# Fitting a minibinder to a RelE/StbE family toxin

The binder covers a largely helical face of its target, where exposed hydrophobic side chains lie among acidic and basic ones, with strand residues along the margin. The target is a RelE/StbE family mRNA interferase toxin from a type II toxin-antitoxin system of the Patescibacteria group, and the binder is a 71-residue, three-helix miniprotein.

Target sequence: MHLRTLTVRLKMSSIKSKRIEFTNLFNKQRDSAPLDVKIAFRDALELFLEHPTHAALRNHTLAGKYAGVHSIDVTADWRALYRKESEQIIFVALGTHAELYG

Starting binder: ESLEGFARRLFKKVLRKKGFSEEEIEFYGSRTAKQALREYRAEFGDKLTDREEQEREVREIVREHLDFYFN

The predicted pose of the binder on its target:
Amino acid sequence: MHLRTLTVRLKMSSIKSKRIEFTNLFNKQRDSAPLDVKIAFRDALELFLEHPTHAALRNHTLAGKYAGVHSIDVTADWRALYRKESEQIIFVALGTHAELYG
Amino acid sequence: ESLEGFARRLFKKVLRKKGFSEEEIEFYGSRTAKQALREYRAEFGDKLTDREEQEREVREIVREHLDFYFN
């Protein structure tokens, strides 16, 4: 599965539409994730597109090997990692804290 | 039947076909239907008044969600 954009549906609830893309790695990790995590990711994505700095997301930049990458919370244990480019957001990984950082 | 109820029925049908338990079907069906209706309202608000048109748009949103979860 290649990168694809999720745009139109969230346009009405945000100041500016955003293109959302997913890497092949993210898609493989999503396909392996439990259904409740997949549903929670759509909740997190919706919140992110409306309010990217909302406290519940704990949106922050990472360091070291992940320099230039951002993290948002999906559940208590699951994180989604993304990069910002121009007018698009590219999700690059989905996993538990231990899987991504351990 | 509400549009949210319509969406819930569509999600539940797929979840049942995929072999989820009845408890899971009720739980996930409710969560996904609420998500779908938030997206519907964000895009269309109260602009659509024809029920067939409303159902067509809800069905498309449900399809996109299902593709995300199971594709």
């Amino acid at each position: 599965m290649h990168l694809r954009t999720l745009t139109v549906r969230l346009k009405m609830s945000s100041i500016k539409s955003k293109r959302i893309e997913f890497t092949n790695l993210f898609n493989k990790q999503r396909d392996s994730a439990p259904l409740d995590v997949k549903i929670a990711f759509r909740d997190a994505l919706e919140l992110f597109l409306e309010h990217p700095t909302h406290a519940a997301l704990r949106n922050h930049t990472l360091a070291g090997k992940y320099a230039g990458v951002h993290s948002i919370d999906v559940t208590a244990d699951w994180r989604a990692l993304y990069r910002k480019e121009s007018e698009q957001i590219i999700f690059v990984a989905l996993g538990t804290h231990a899987e991504l950082y351990g | 039947e509400s549009l949210e109820g319509f969406a819930r029925r569509l999600f539940k049908k797929v979840l049942r076909k995929k072999g989820f338990s009845e408890e899971e079907i009720e739980f996930y069906g409710s969560r996904t239907a609420k998500q779908a209706l938030r997206e519907y309202r964000a895009e269309f608000g109260d602009k659509l008044t024809d029920r067939e048109e409303q159902e067509r748009e809800v069905r498309e949103i449900v399809r996109e969600h299902l593709d995300f979860y199971f594709n």

All structures and outcomes here come from computation, with no binding experiment behind them. Each step mutates the binder and is compared with the working design, the most favorably predicted version up to that point.

## p.Tyr28Lys + p.Glu57Phe + p.Phe68Glu + p.Phe70Trp

This set is expected to reduce affinity sharply, and no reliable complex emerges. In the starting binder, Tyr28 covers target Leu35, Asp36 and Ile39, while Phe68 lies against target Arg30, Phe41 and Arg42. Binder Phe70 meets target Leu35, and binder Glu57 only grazes target Arg9. Trading two interface rings for charges probably costs nonpolar packing, though no single mutation can be blamed.

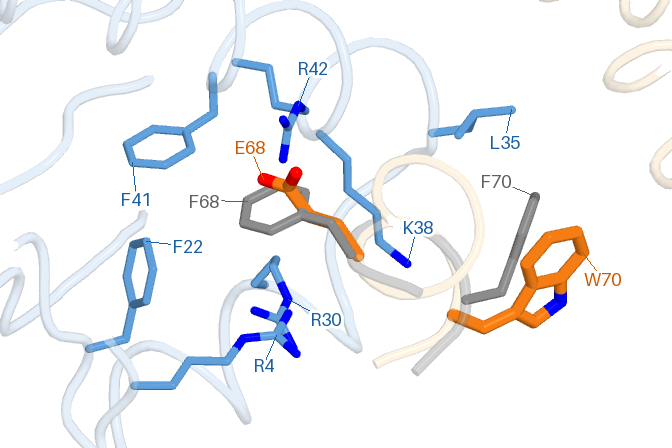
p.Phe68Glu and p.Phe70Trp, overlaid on the earlier pose near target Arg30, Leu35, Phe41 and Arg42, with old side chains gray, new ones orange and target residues blue. Throughout, dashed lines are the polar contacts of just the one model drawn; the description keeps to bonds found in a majority of the models.

## p.Phe20Lys + p.Glu43Gln + p.Lys47Gln + p.Phe70Gln

The variant comes out far behind in the prediction, without a dependable placement. Binder Phe20, in a loop, and Phe70, on helix 3, both shelter target Leu35, a job that polar replacements likely do poorly. The binder also gives up the charge with which Glu43 pairs with target Arg9, whereas its Lys47 has no lasting contact to lose.

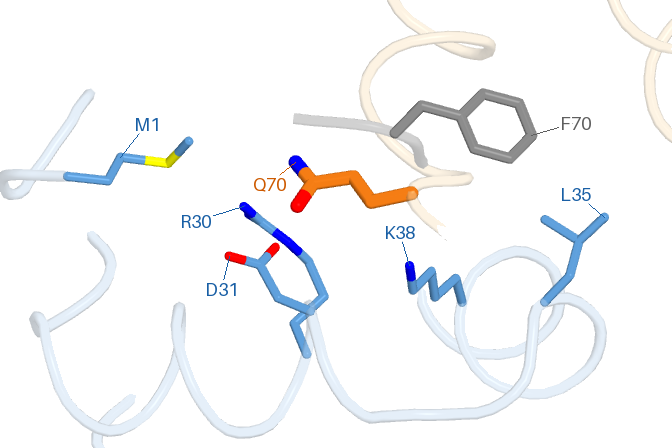
p.Phe70Gln, overlaid on the earlier pose near target Arg30, Asp31, Leu35 and Lys38.

## p.Glu64Gln

Predicted affinity is essentially unchanged. On binder helix 3, the glutamate's salt bridge to target Arg9 becomes a hydrogen bond from glutamine. A neutral partner of similar length apparently serves about as well here. The starting binder remains the working design.

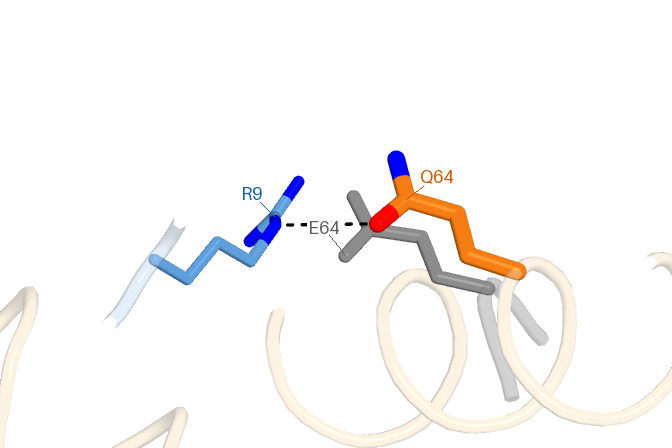
p.Glu64Gln beside target Arg9.

## p.Phe68Tyr

Adding this hydroxyl is expected to reduce affinity. Binder Phe68 contacts target Arg30, Phe41 and Arg42, and its backbone hydrogen-bonds to that Arg30. Tyrosine still touches both arginines, reaches target Leu3 and Lys38, and bonds to the latter's backbone, but it loses the Phe41 contact and the original hydrogen bond. The more polar ring seems to settle into a poorer seat.

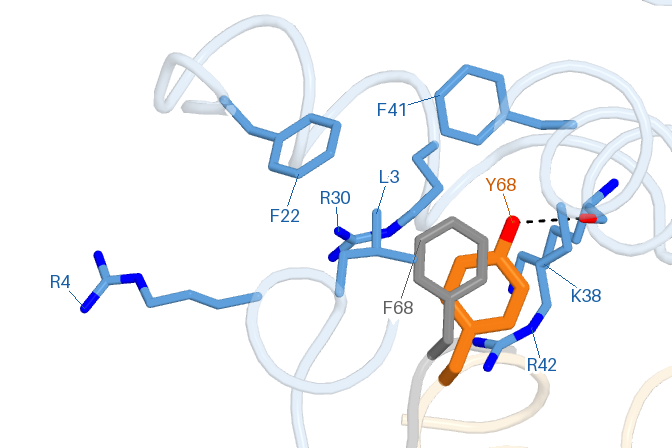
p.Phe68Tyr among target Leu3, Arg30, Lys38, Phe41 and Arg42.

## p.Thr32Glu + p.Gln35Phe + p.His65Tyr + p.Phe70Met

A large loss of affinity is predicted, and the docking becomes uncertain. On binder helix 2, Thr32 rests against target Ile39, and Gln35 hydrogen-bonds to target Asp43 and the backbone of Ile39. A phenylalanine side chain cannot make those bonds, and glutamate brings charge to a hydrophobic spot. The binder's His65 and Phe70, which meet target Arg42 and Leu35 respectively, also change, so the cause may be shared.

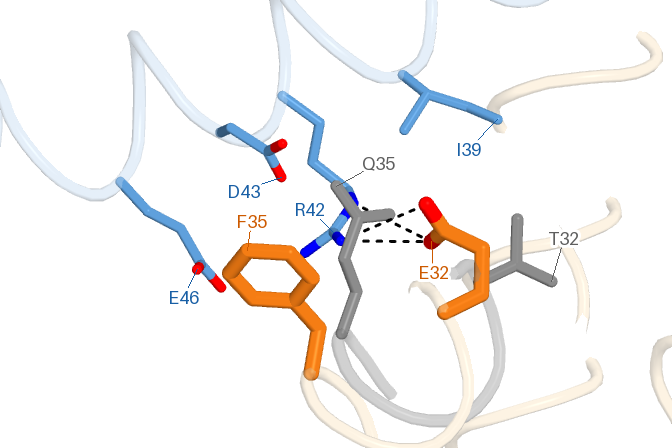
p.Gln35Phe and p.Thr32Glu near target Ile39, Arg42, Asp43 and Glu46.

## p.Arg38Lys + p.Phe44Arg + p.Glu57Lys + p.Ile61Val

This combination falls behind in the prediction. Binder Arg38 forms salt bridges with target Asp43 and Glu46, whereas lysine only brushes target Glu46 and Glu50, perhaps because it lacks arginine's reach and broad guanidinium group. Binder positions 44, 57 and 61 all lose touch with target Arg9, which the new positive charges may repel. A fresh contact between binder Gln35 and target Arg42 does not make up the difference.

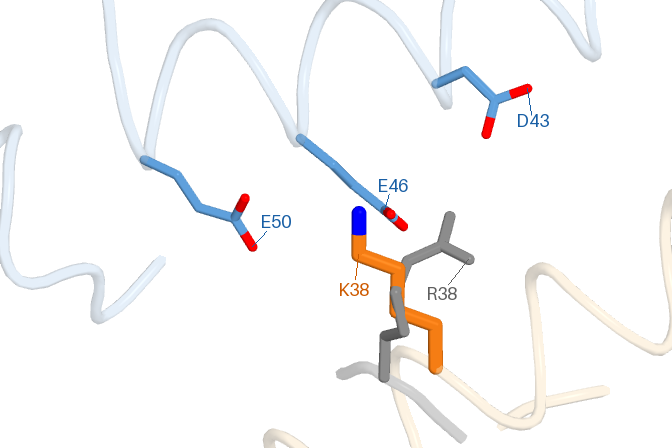
p.Arg38Lys near target Asp43, Glu46 and Glu50.

## p.Lys47Gln + p.Glu64Gln + p.Tyr69Lys

Here affinity is expected to drop steeply, with no trustworthy binding mode. Binder Tyr69 lies across target Leu35, Lys38, Ile39 and Arg42, so lysine both removes a ring and brings positive charge toward basic neighbors. It is the likeliest culprit, since p.Glu64Gln is neutral on its own and binder Lys47 makes no persistent contact.

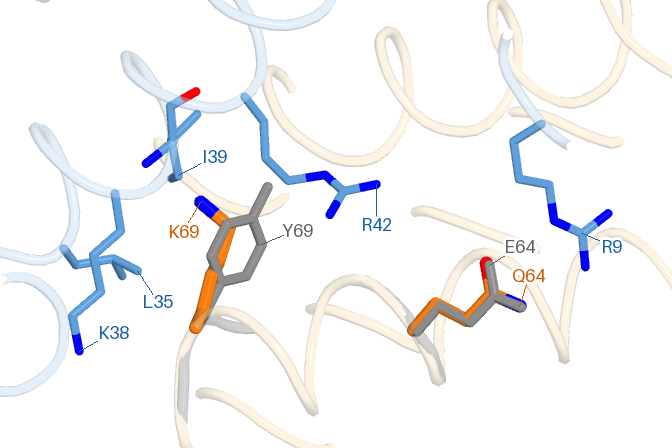
p.Tyr69Lys and p.Glu64Gln, overlaid on the earlier pose near target Arg9, Leu35, Lys38, Ile39 and Arg42.

## p.Ala42Val + p.Glu64Arg + p.Tyr69Gln

The prediction puts this variant far behind and cannot place it convincingly. Glutamine at binder position 69 is uncharged, but it too lacks a flat face to lay over target Leu35 and Ile39. Meanwhile, arginine at binder position 64 replaces a salt bridge to target Arg9 with potential repulsion. Either could matter, while binder Ala42 has no regular target partner.

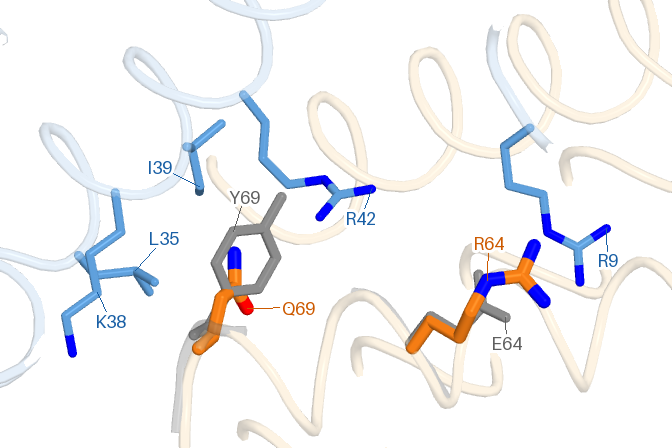
p.Tyr69Gln and p.Glu64Arg, overlaid on the earlier pose near target Arg9, Leu35, Ile39 and Arg42.

## p.Tyr28Asn + p.Arg38Asn + p.Ile61Asn

The three asparagines are expected to reduce affinity. Binder Asn28 still meets target Leu35 and Ile39 but no longer Asp36. Binder Asn38 forfeits the salt bridges to target Asp43 and Glu46, and binder Asn61 leaves target Arg9. Elsewhere, binder Phe68 loses its packing against target Arg30, binder Tyr69 parts from target Leu35, and binder Glu39 nears the like-charged target Glu46. The interface appears to loosen broadly.

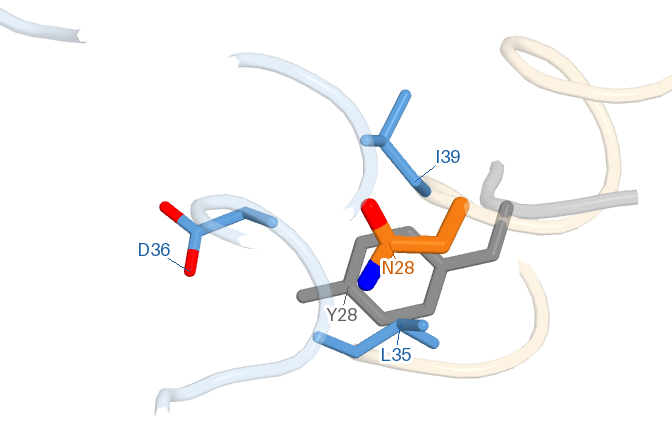
p.Tyr28Asn beside target Leu35, Asp36 and Ile39.

## p.Tyr28Ile + p.Phe44Leu + p.Glu60Gln + p.Tyr69Asp

This variant trails by a wide margin in the prediction, and its position on the target is unresolved. Binder Phe44 and Glu60 only skim target Arg9, so suspicion falls on the two tyrosines, which both cover target Leu35 and Ile39. Aspartate at binder position 69 might complement target Lys38 and Arg42, but it is a poor substitute for a nonpolar surface.

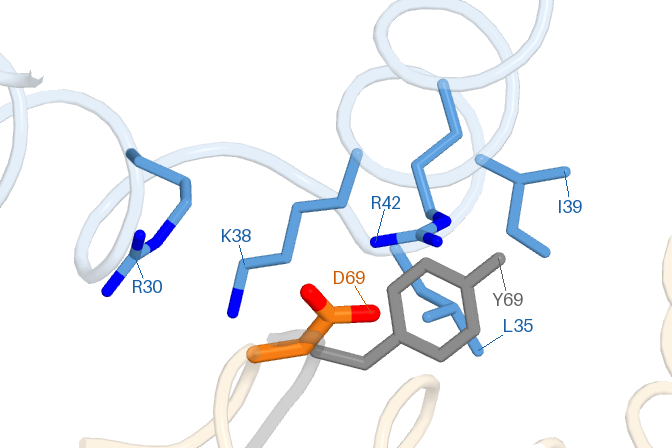
p.Tyr69Asp, overlaid on the earlier pose near target Leu35, Lys38, Ile39 and Arg42.

## p.His65Arg

This mutation is expected to enhance affinity. Binder His65 lies against target Arg42 and hydrogen-bonds to it. Arginine keeps the packing, despite the like charges, and extends to a salt bridge with target Glu46.

The binder also shifts. Its Glu64 now pairs with target Arg42 and its Phe68 reaches target Leu45, while its Glu39 approaches target Glu46. Binder Gln35 loses its bond to the target Ile39 backbone and its packing against target Asp43, and binder Arg38 stops pairing with that aspartate. The gain may therefore reflect the whole rearrangement. This variant becomes the working design.

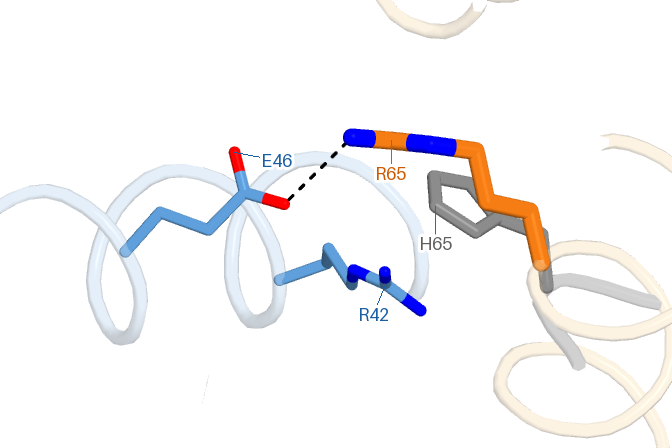
p.His65Arg with target Arg42 and Glu46.

## p.Leu15Phe + p.Arg41Glu + p.Ile61Arg

The trio comes out ahead in the prediction. On binder helix 1, Leu15 only just reaches target Leu35, whereas the larger phenylalanine sits firmly against it. Binder positions 41 and 61 have no sustained target contact before or after. Fuller burial of that leucine is a plausible explanation, although indirect effects of the charge changes cannot be excluded. All three mutations are carried forward.

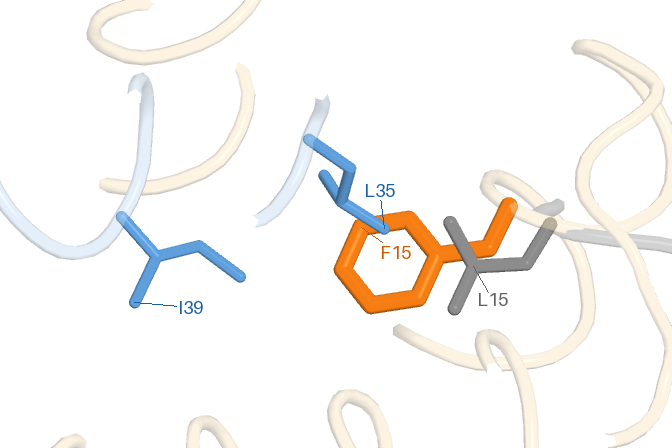
p.Leu15Phe near target Leu35 and Ile39.

## p.Phe20Trp

Enlarging this ring is expected to reduce affinity greatly. Tryptophan in the binder loop contacts target Leu35 just as phenylalanine does, and binder Phe68 even gains a contact with target Phe22. The contacts do not explain the loss, though the bulkier indole may be awkward to accommodate. The working design keeps Phe20.

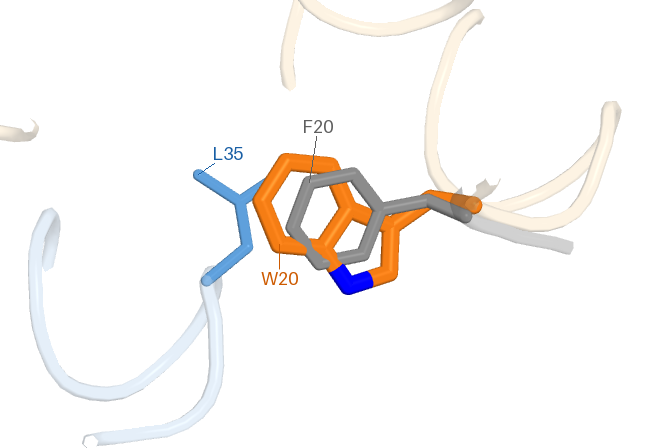
p.Phe20Trp beside target Leu35.

## p.Ile25Val + p.Phe27Asn + p.Ala42Ser + p.Tyr69Phe

Together these are expected to enhance affinity. Only binder position 69 consistently touches the target. Phenylalanine keeps tyrosine's contacts with target Lys38, Ile39 and Arg42, including the hydrogen bond from its own backbone to that lysine, and recovers the contact with target Leu35. The ring thus seems to matter more than the hydroxyl, though the three helix 2 mutations may contribute.

The binder moves again, and its Arg31 now meets target Ile39 and engages target Asp36 through a salt bridge and a bond to the backbone. Binder Arg65, Phe68 and Phe70 release target Glu46, Leu45 and Lys38, respectively. All four mutations join the working design.

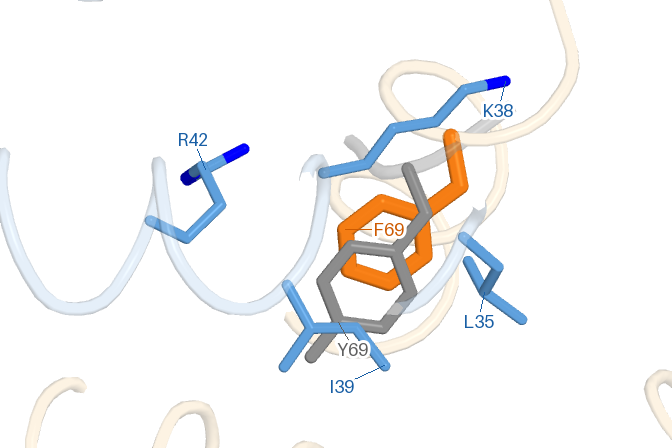
p.Tyr69Phe among target Leu35, Lys38, Ile39 and Arg42.

## p.Phe15Val + p.Phe20Asn + p.Arg31Glu + p.Glu64Arg

This set lands far behind in the prediction, with no credible docking. It removes the rings of binder Phe15 and Phe20 from target Leu35. It also reverses the charges of binder Arg31, paired with target Asp36, and binder Glu64, which touches target Leu6 and pairs with target Arg42. Lost packing and new repulsion probably combine.

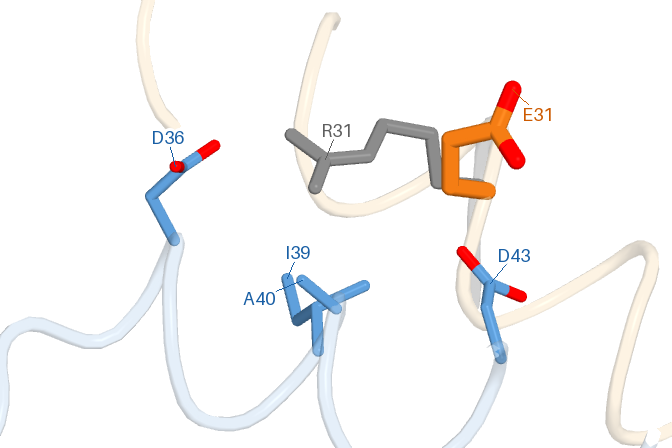
p.Arg31Glu, overlaid on the earlier pose near target Asp36, Ile39, Ala40 and Asp43.

## p.Arg38Lys + p.Phe68Met + p.Asn71Asp

Affinity is expected to fall markedly, and the modelled complex is unreliable. Binder Phe68 now nestles among target Phe22, Arg30, Phe41 and Arg42, where flexible methionine may not reproduce a flat ring's fit. Lysine again puts at risk the salt bridges from binder position 38 to target Asp43 and Glu46. The binder's terminal Asn71 only skims target Arg4, Arg30 and Asp31.

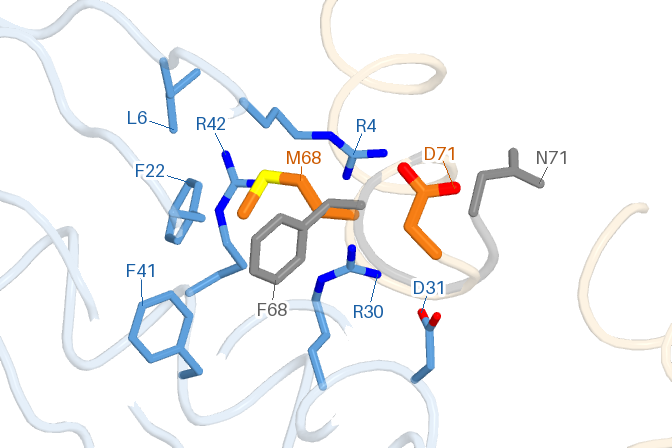
p.Phe68Met and p.Asn71Asp, overlaid on the earlier pose near target Phe22, Arg30, Asp31, Phe41 and Arg42.

## The resulting design

The best design carries p.Leu15Phe + p.Ile25Val + p.Phe27Asn + p.Arg41Glu + p.Ala42Ser + p.Ile61Arg + p.His65Arg + p.Tyr69Phe. It comes out far ahead of the starting binder in the prediction, with a confidently modelled interface.

Final binder: ESLEGFARRLFKKVFRKKGFSEEEVENYGSRTAKQALREYESEFGDKLTDREEQEREVRERVRERLDFFFN

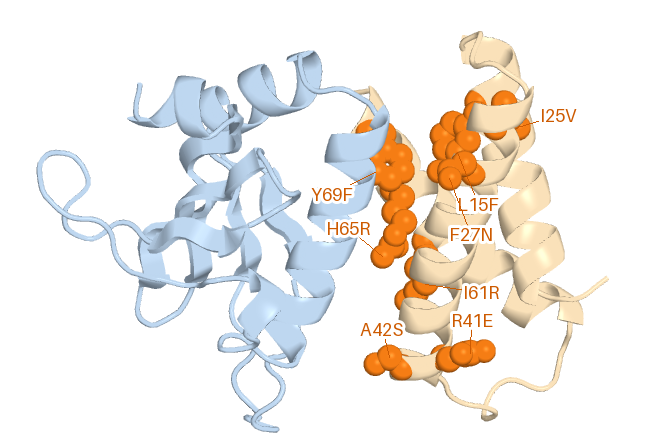
The final complex, with the target pale blue, the binder pale orange and side chains that differ from the start as orange spheres.

## What this target wants from a binder

The predictions favor aromatic cover for target Leu35 and Ile39. Binder Phe15, Phe20, Tyr28, Phe69 and Phe70 surround the leucine, while binder Tyr28, Thr32 and Phe69 shield the isoleucine. Binder Phe68 occupies the neighboring site by target Phe22 and Phe41.

Around this core, they favor binder Arg31 facing target Asp36, binder Gln35 bonding to target Asp43, and binder Arg38 spanning target Asp43 and Glu46. Beside target Arg42, the binder has Glu64 as a charge partner and does better with arginine than histidine at position 65, even though that arginine's salt bridge does not persist.

The clearest things to avoid are tryptophan at binder position 20 and tyrosine at 68, each unfavorable on its own. Evidence from combined mutations also argues against polar or charged replacements for the interface rings, shortening binder Arg38, and reversing the charge at binder positions 31 or 64.